The target is a cold shock domain-containing protein from Bradyrhizobium, possibly just one domain of it.

Target sequence: MTKIGEVKSWNDERGFGFLRVDGYDIFCHASALPRGTTKLQVGVHVGFEVGINERTGKPMATNVRRIVANQLPVYSRPRPPDRRGVCRRGFTLGACHQ

Starting nanobody binder, numbered sequentially along the chain: QVQLQESGGGLVQAGGSLRLSCAASGNVLHSYGNGWYRQAPGKEREFVAAILGDGSTRYADSVKGRFTISRDNAKNTVYLQMNSLKPEDTAVYYCASGLLHYWGQGTQVTVSS

Backbone model:
């Protein structure tokens, strides 16, 4: 099952980082990234599956790919700037009532 | 708050069977998969088995064909069926969840020759 996480750290020299998902951190090695991608930027959202390193038993992200903003849960989407009090047509929109 | 409680350990003769249970309080048992790990005295903790969120299973080579992990979502419980037990299986068995953020207290399994 695909999970959505946020890149919390990336060590480019060693080729790994950690994703934050539902309050947990999961390891992500560069080998789990798509071809042509060797690193992730902190703050980027990614889709991934949870796998296991069978030698160590440690969970790790697999099949990692970037997620576009319109595919994120609402609470994970970037927030637009607060524009309260701006009504462009001379009548009140819902946001102006708040 | 997740709490994990193992049960079902004990003393068993080589060739025998045991079934371990891991009951979870809280609702994180299924989302990120669940696993069993074991630690013998003086040794590092090692992976035994995992059941992932999609229901697929993984096993350490040393237990393949003898151990079976399963999950009962209605009971919020993960099981480890251990057959054909060997003295080398003697260890404290721990269940883990939440990408290894939650661990049970462990249950002792002792296999006599």
């Amino acid at each position: 099952m695909t999970k959505i996480g946020e890149v919390k750290s990336w060590n480019d020299e060693r080729g790994f980082g950690f994703l934050r998902v539902d309050g947990y951190d999961i390891f992500c090695h560069a080998s789990a990234l798509p071809r042509g991608t060797t690193k992730l930027q902190v703050g980027v959202h990614v889709g991934f599956e949870v796998g296991i390193n069978e030698r160590t038993g440690k969970p790790m992200a697999t099949n990692v790919r970037r997620i576009v903003a319109n595919q994120l849960p609402v609470y994970s989407r970037p927030r637009p700037p607060d524009r309260r009090g701006v009504c462009r047509r001379g009548f009140t929109l819902g946001a102006c009532h708040q | 708050q997740v709490q994990l409680q193992e049960s079902g350990g004990g003393l068993v003769q080589a060739g025998g069977s045991l079934r371990l249970s891991c009951a979870a309080s809280g609702n994180v048992l299924h989302s990120y998969g669940n696993g069993w790990y074991r630690q013998a005295p003086g040794k590092e903790r090692e992976f035994v088995a995992a059941i992932l969120g999609d229901g697929s299973t993984r096993y350490a080579d040393s237990v393949k064909g003898r151990f079976t992990i399963s999950r009962d979502n209605a009971k919020n419980t993960v099981y480890l069926q251990m057959n054909s037990l060997k003295p080398e299986d003697t260890a404290v068995y721990y269940c883990a969840s939440g990408l290894l953020h939650y661990w049970g207290q462990g249950t002792q399994v002792t296999v006599s020759s």

All structures and binding outcomes here are computed rather than measured.

## Trial 1

The binder changes are Y32→V, R58→I and Y102→N. Y32, in CDR1, lies against target K3, V21, D22, Y24 and V50 and hydrogen-bonds to D22. R58, in CDR2, forms a salt bridge with target E54, and Y102, in CDR3, touches target Y24.

The combination is predicted to be severely damaging, and the starting design remains the incumbent. No reliable binding arrangement emerges. Removing two aromatic rings and a charge pair probably takes away too much at once.

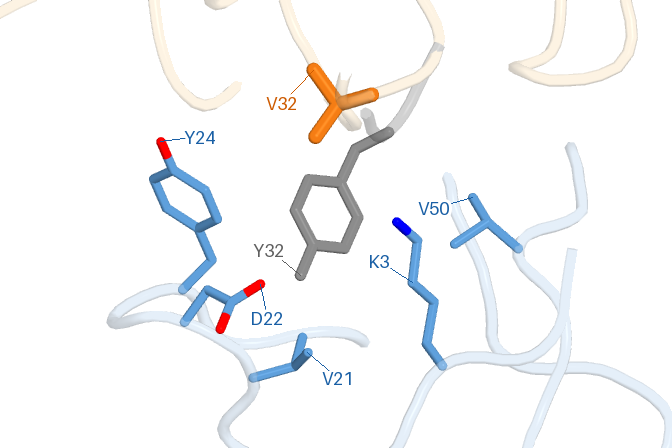
Y32→V overlaid on the incumbent's pose, with the old side chain gray, the new one orange, and target K3, V21, D22, Y24 and V50 blue. These views use one predicted model apiece and draw its polar contacts as dashes; a bond that most other predictions lack is treated as absent in the text.

## Trial 2

Y32→L replaces the same CDR1 tyrosine, and L99→F enlarges a CDR3 residue that rests on target Y24, I26 and P59.

This variant is predicted to bind far more weakly than the incumbent. Its position on the target is uncertain. Leucine cannot supply the tyrosine's hydrogen bond, and phenylalanine may crowd the space L99 fills.

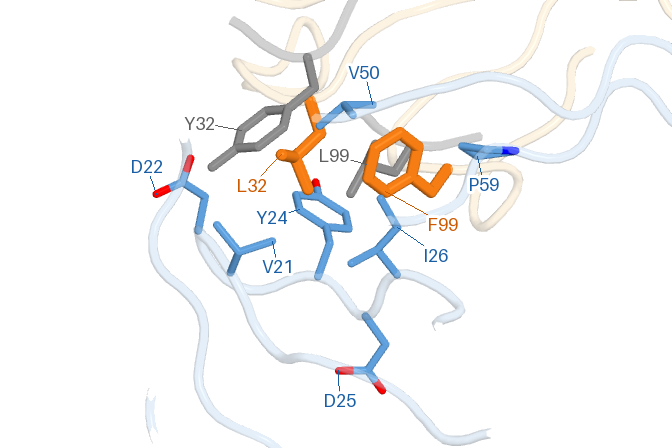
L99→F and Y32→L near target V21, Y24, I26, V50 and P59.

## Trial 3

Y32→P comes with V28→I and H101→L. Binder V28, in CDR1, only grazes target Y24, while H101, in CDR3, sits against it.

Together they are predicted to be very damaging, with no dependable model of the complex. Proline covers much less surface than tyrosine, and the other changes apparently do not make up the difference.

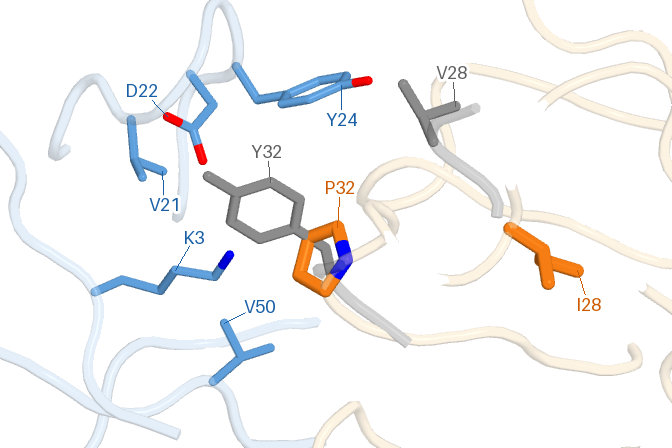
Y32→P and V28→I beside target K3, V21, D22, Y24 and V50.

## Trial 4

L52→F alters the CDR2 leucine touching target I52, and L100→V shortens the CDR3 leucine touching target P59.

Much weaker binding is predicted, and the nanobody has no clear placement. Both positions stay hydrophobic, so shape may be the problem: a rigid ring could fit poorly, or valine could fall short.

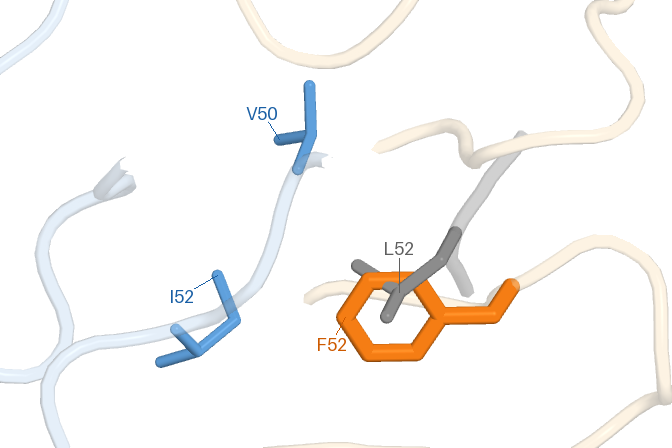
L52→F with target V50 and I52.

## Trial 5

Y32→D and Y102→I replace two binder tyrosines that both contact target Y24.

The pair is predicted to be highly damaging. No trustworthy pose is found. Besides the loss of both rings, aspartate would bring a negative charge near the target's acidic D22 and nonpolar V21 and V50, which is probably unfavorable.

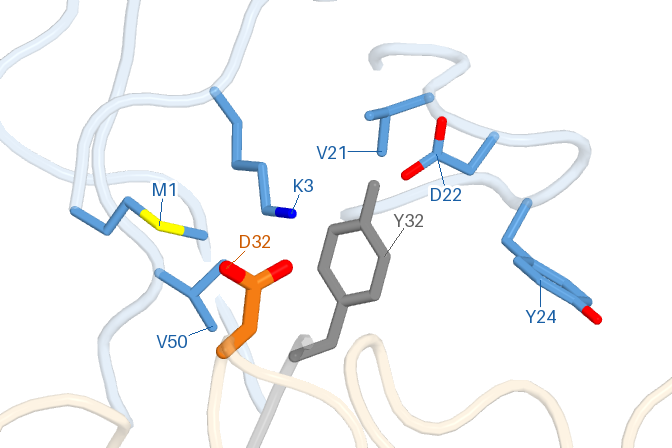
Y32→D among target M1, K3, V21, D22, Y24 and V50.

## Trial 6

Y32→M puts a flexible side chain in place of the ring hydrogen-bonded to target D22. L100→G removes the side chain lying on target P59.

The variant is predicted to bind more weakly. M32 reaches target Y24 and I26 but keeps none of the tyrosine's other partners, and G100 makes no lasting contact. Binder R58 picks up target I52, but binder A50 and L52 let go of it, and binder L99 leaves target Y24. The net loss of hydrophobic packing likely explains the decline.

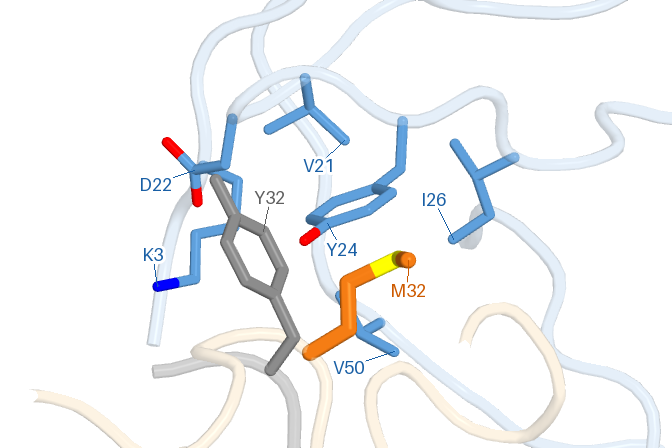
Y32→M with target K3, V21, D22, Y24, I26 and V50.

## Trial 7

V28→N, Y32→R and L100→S introduce polar side chains. The old binder residues respectively brush target Y24, span the patch from target K3 to V50, and cover target P59.

The set is predicted to be badly damaging and yields no convincing complex. Arginine could in principle pair with target D22, but these replacements are probably poor partners for the nonpolar surfaces nearby.

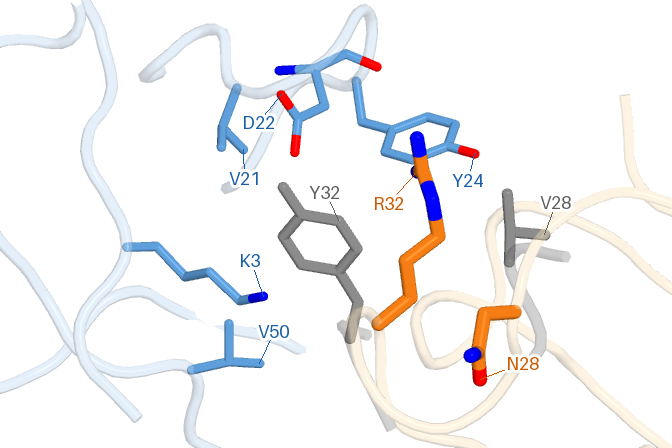
Y32→R and V28→N superimposed on the incumbent's pose near target K3, V21, D22, Y24 and V50.

## Trial 8

D54→E lengthens a CDR2 residue that hardly reaches target M1. H101→F swaps the binder ring that meets target Y24.

Binding is predicted to be far weaker, and the pose is unresolved. Both changes look modest, and the known contacts do not explain so large a loss.

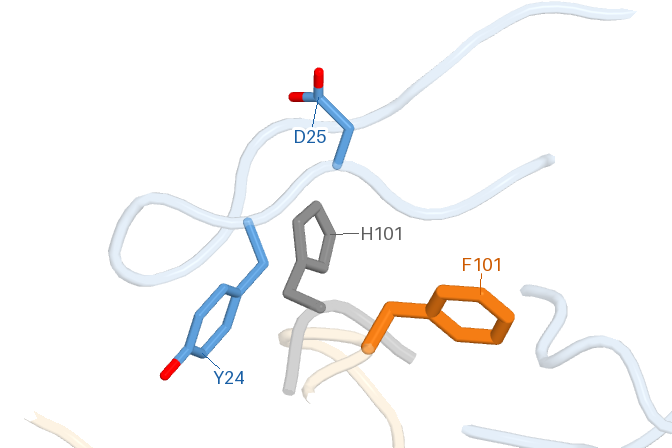
H101→F laid over the incumbent's pose, with target Y24 and D25.

## Trial 9

D54→M and G98→R change two binder residues with only glancing contacts, to target M1 and, from CDR3, to target Y24.

They are predicted to be strongly damaging. The binder cannot be placed with confidence. A long, charged arginine may be hard to accommodate beside the hydrophobic contacts of binder L99, though the methionine could also be responsible.

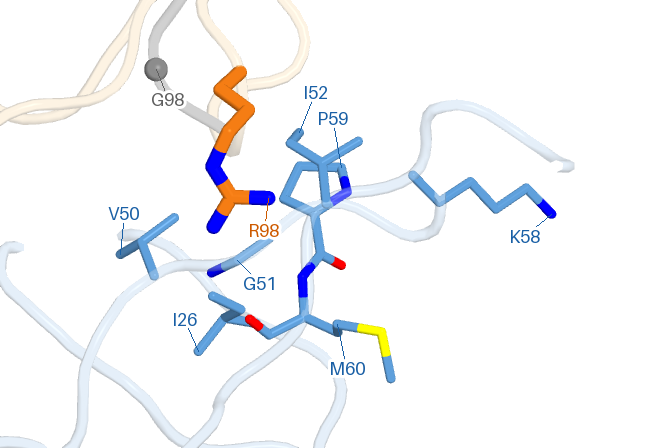
G98→R overlaid on the incumbent's pose among target I26, V50, I52, K58 and P59.

## Trial 10

Y32→P returns, now with H101→Y. Both original binder residues press against target Y24.

The result is predicted to bind much more weakly, without a credible pose. Extra aromatic surface in CDR3 seems not to compensate for what CDR1 gives up.

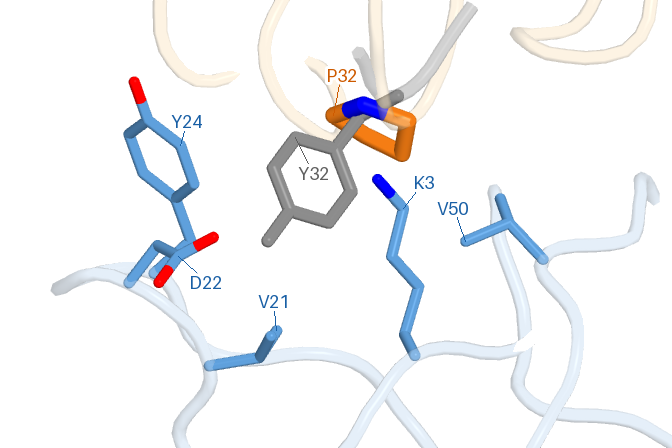
Y32→P superimposed on the incumbent's pose, with target K3, V21, D22, Y24 and V50.

## Trial 11

L52→F is paired with L100→G, replacing the binder leucines on target I52 and P59.

This pairing is predicted to be very damaging and gives no settled arrangement. As in trial 4, a larger residue 52 accompanies a smaller residue 100, so their effects cannot be separated. Lost cover over target P59 is one plausible cause.

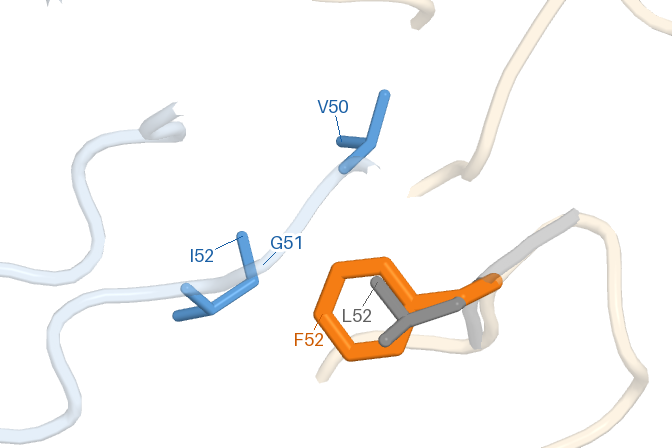
L52→F laid onto the incumbent's pose beside target V50, G51 and I52.

## Trial 12

S31→T alters a CDR1 residue with a backbone hydrogen bond to target K3. L100→Y places a large ring where leucine meets target P59.

Weaker binding is predicted, though the drop is smaller than in trial 11. The new contacts are uncertain. Tyrosine may fit less well than leucine, or threonine's branch may disturb CDR1.

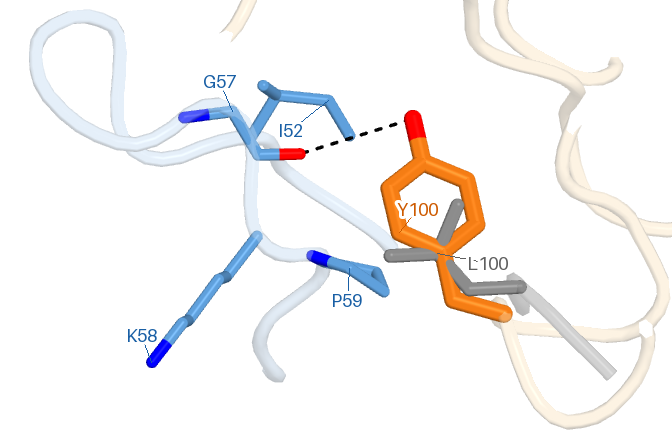
L100→Y near target I52, G57, K58 and P59.

## Trial 13

V28→I and Y32→P are combined with G33→F, all in CDR1. V28 skims target Y24, Y32 contacts five target residues including D22, and G33 has no consistent partner.

The three changes are predicted to be advantageous, and this design becomes the incumbent. I28 settles against target Y24, P32 keeps target K3 and V50, and F33 spreads across target V50, I52, K58 and P59. Binder R58, L100 and H101 gain target I52, K58 and D25, respectively. Binder S31 loses its hydrogen bond, framework F47 leaves target E54, and binder A50 leaves target I52.

The new ring probably covers enough nonpolar surface to offset the missing tyrosine. Trial 3 shares the other two changes but also alters binder H101, so F33's contribution is not isolated.

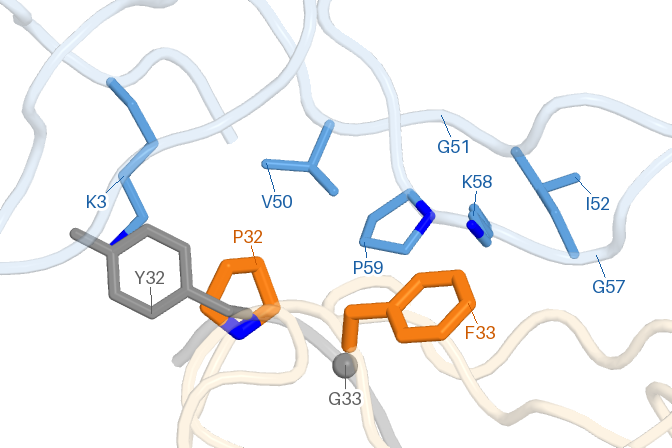
Y32→P and G33→F with target K3, V50, I52, K58 and P59.

## Trial 14

P32→L replaces the binder proline that touches target K3 and V50. G53→P alters a CDR2 glycine with no regular contact.

The variant is predicted to bind more tightly and takes over as incumbent. L32 lies on target Y24, while P53 assumes the contacts with target K3 and V50. Two residues now appear to share much of the surface Y32 once covered, and proline may also stiffen CDR2. Leucine 32 was part of a poor prediction in trial 2, so its value likely depends on the surrounding residues.

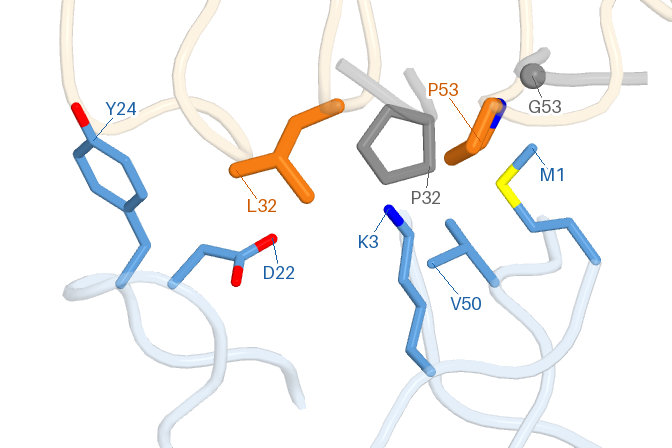
P32→L and G53→P beside target K3, D22, Y24 and V50.

## Trial 15

S31→L changes the serine whose backbone bonds to target K3 in some models. R58→Y replaces the binder arginine that touches target I52 and pairs with target E54.

These changes are predicted to be tolerated, with about equal binding, and the incumbent stays. L31 scarcely meets target K3, Y58 lies against target I52 and E54, and binder L52 gains target G51. The added packing may balance the lost polar bonds.

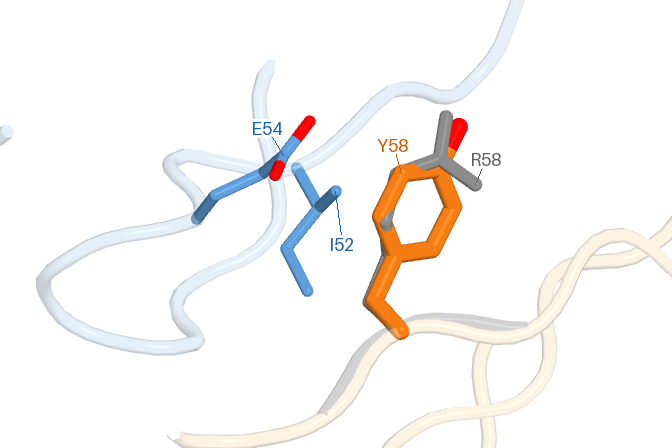
R58→Y with target I52 and E54, with the incumbent overlaid on the variant's pose.

## Trial 16

N34→D changes a CDR1 residue with no stable target contact. G98→L adds a side chain to the binder glycine that grazes target Y24.

Tighter binding is predicted, and both changes are kept. L98 rests on target Y24, D34 remains without a steady partner, and binder L52 gains target G51. Leucine against the aromatic ring is the likelier source of the gain, although an indirect effect of D34 is possible.

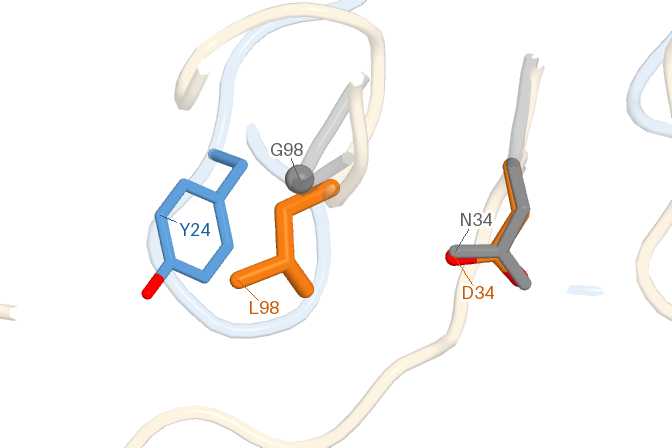
G98→L and N34→D with target Y24.

## The final design

The best design overall comes from trial 16 and carries I28, L32, F33, D34, P53 and L98. It is predicted to bind far more tightly than the start, with a confidently modelled interface.

Final sequence: QVQLQESGGGLVQAGGSLRLSCAASGNILHSLFDGWYRQAPGKEREFVAAILPDGSTRYADSVKGRFTISRDNAKNTVYLQMNSLKPEDTAVYYCASLLLHYWGQGTQVTVSS

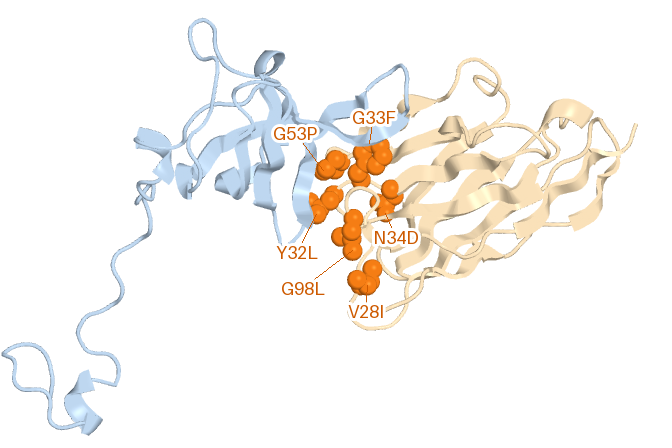
The final complex, with the target pale blue, the binder pale orange and the side chains that differ from the start as orange spheres.

## What the predictions favor

The predictions favor broad hydrophobic coverage of the target's strands. Target Y24 gathers binder L32, L98, L99, H101 and Y102, suggesting leucines and rings suit this area. Binder L99 also covers target I26 and P59, and L100 covers target K58 and P59. An aromatic at binder 33 spans target V50, I52 and P59, while compact binder P53 meets target K3 and V50 and binder L52 meets target G51.

Framework F47 adds packing on target I52 and G57, and framework Y37 hydrogen-bonds to the G57 backbone. Binder R58 pairs with target E54, though a variant with tyrosine there is predicted to do about as well.

The predictions argue against removing binder Y32 without adding packing nearby, and against charged side chains at binder 32 or 98. Every variant replacing binder L52, L99, L100, H101 or Y102 is also predicted to bind more weakly, but each carries other changes and was made on the starting design, so these are cautions rather than firm requirements.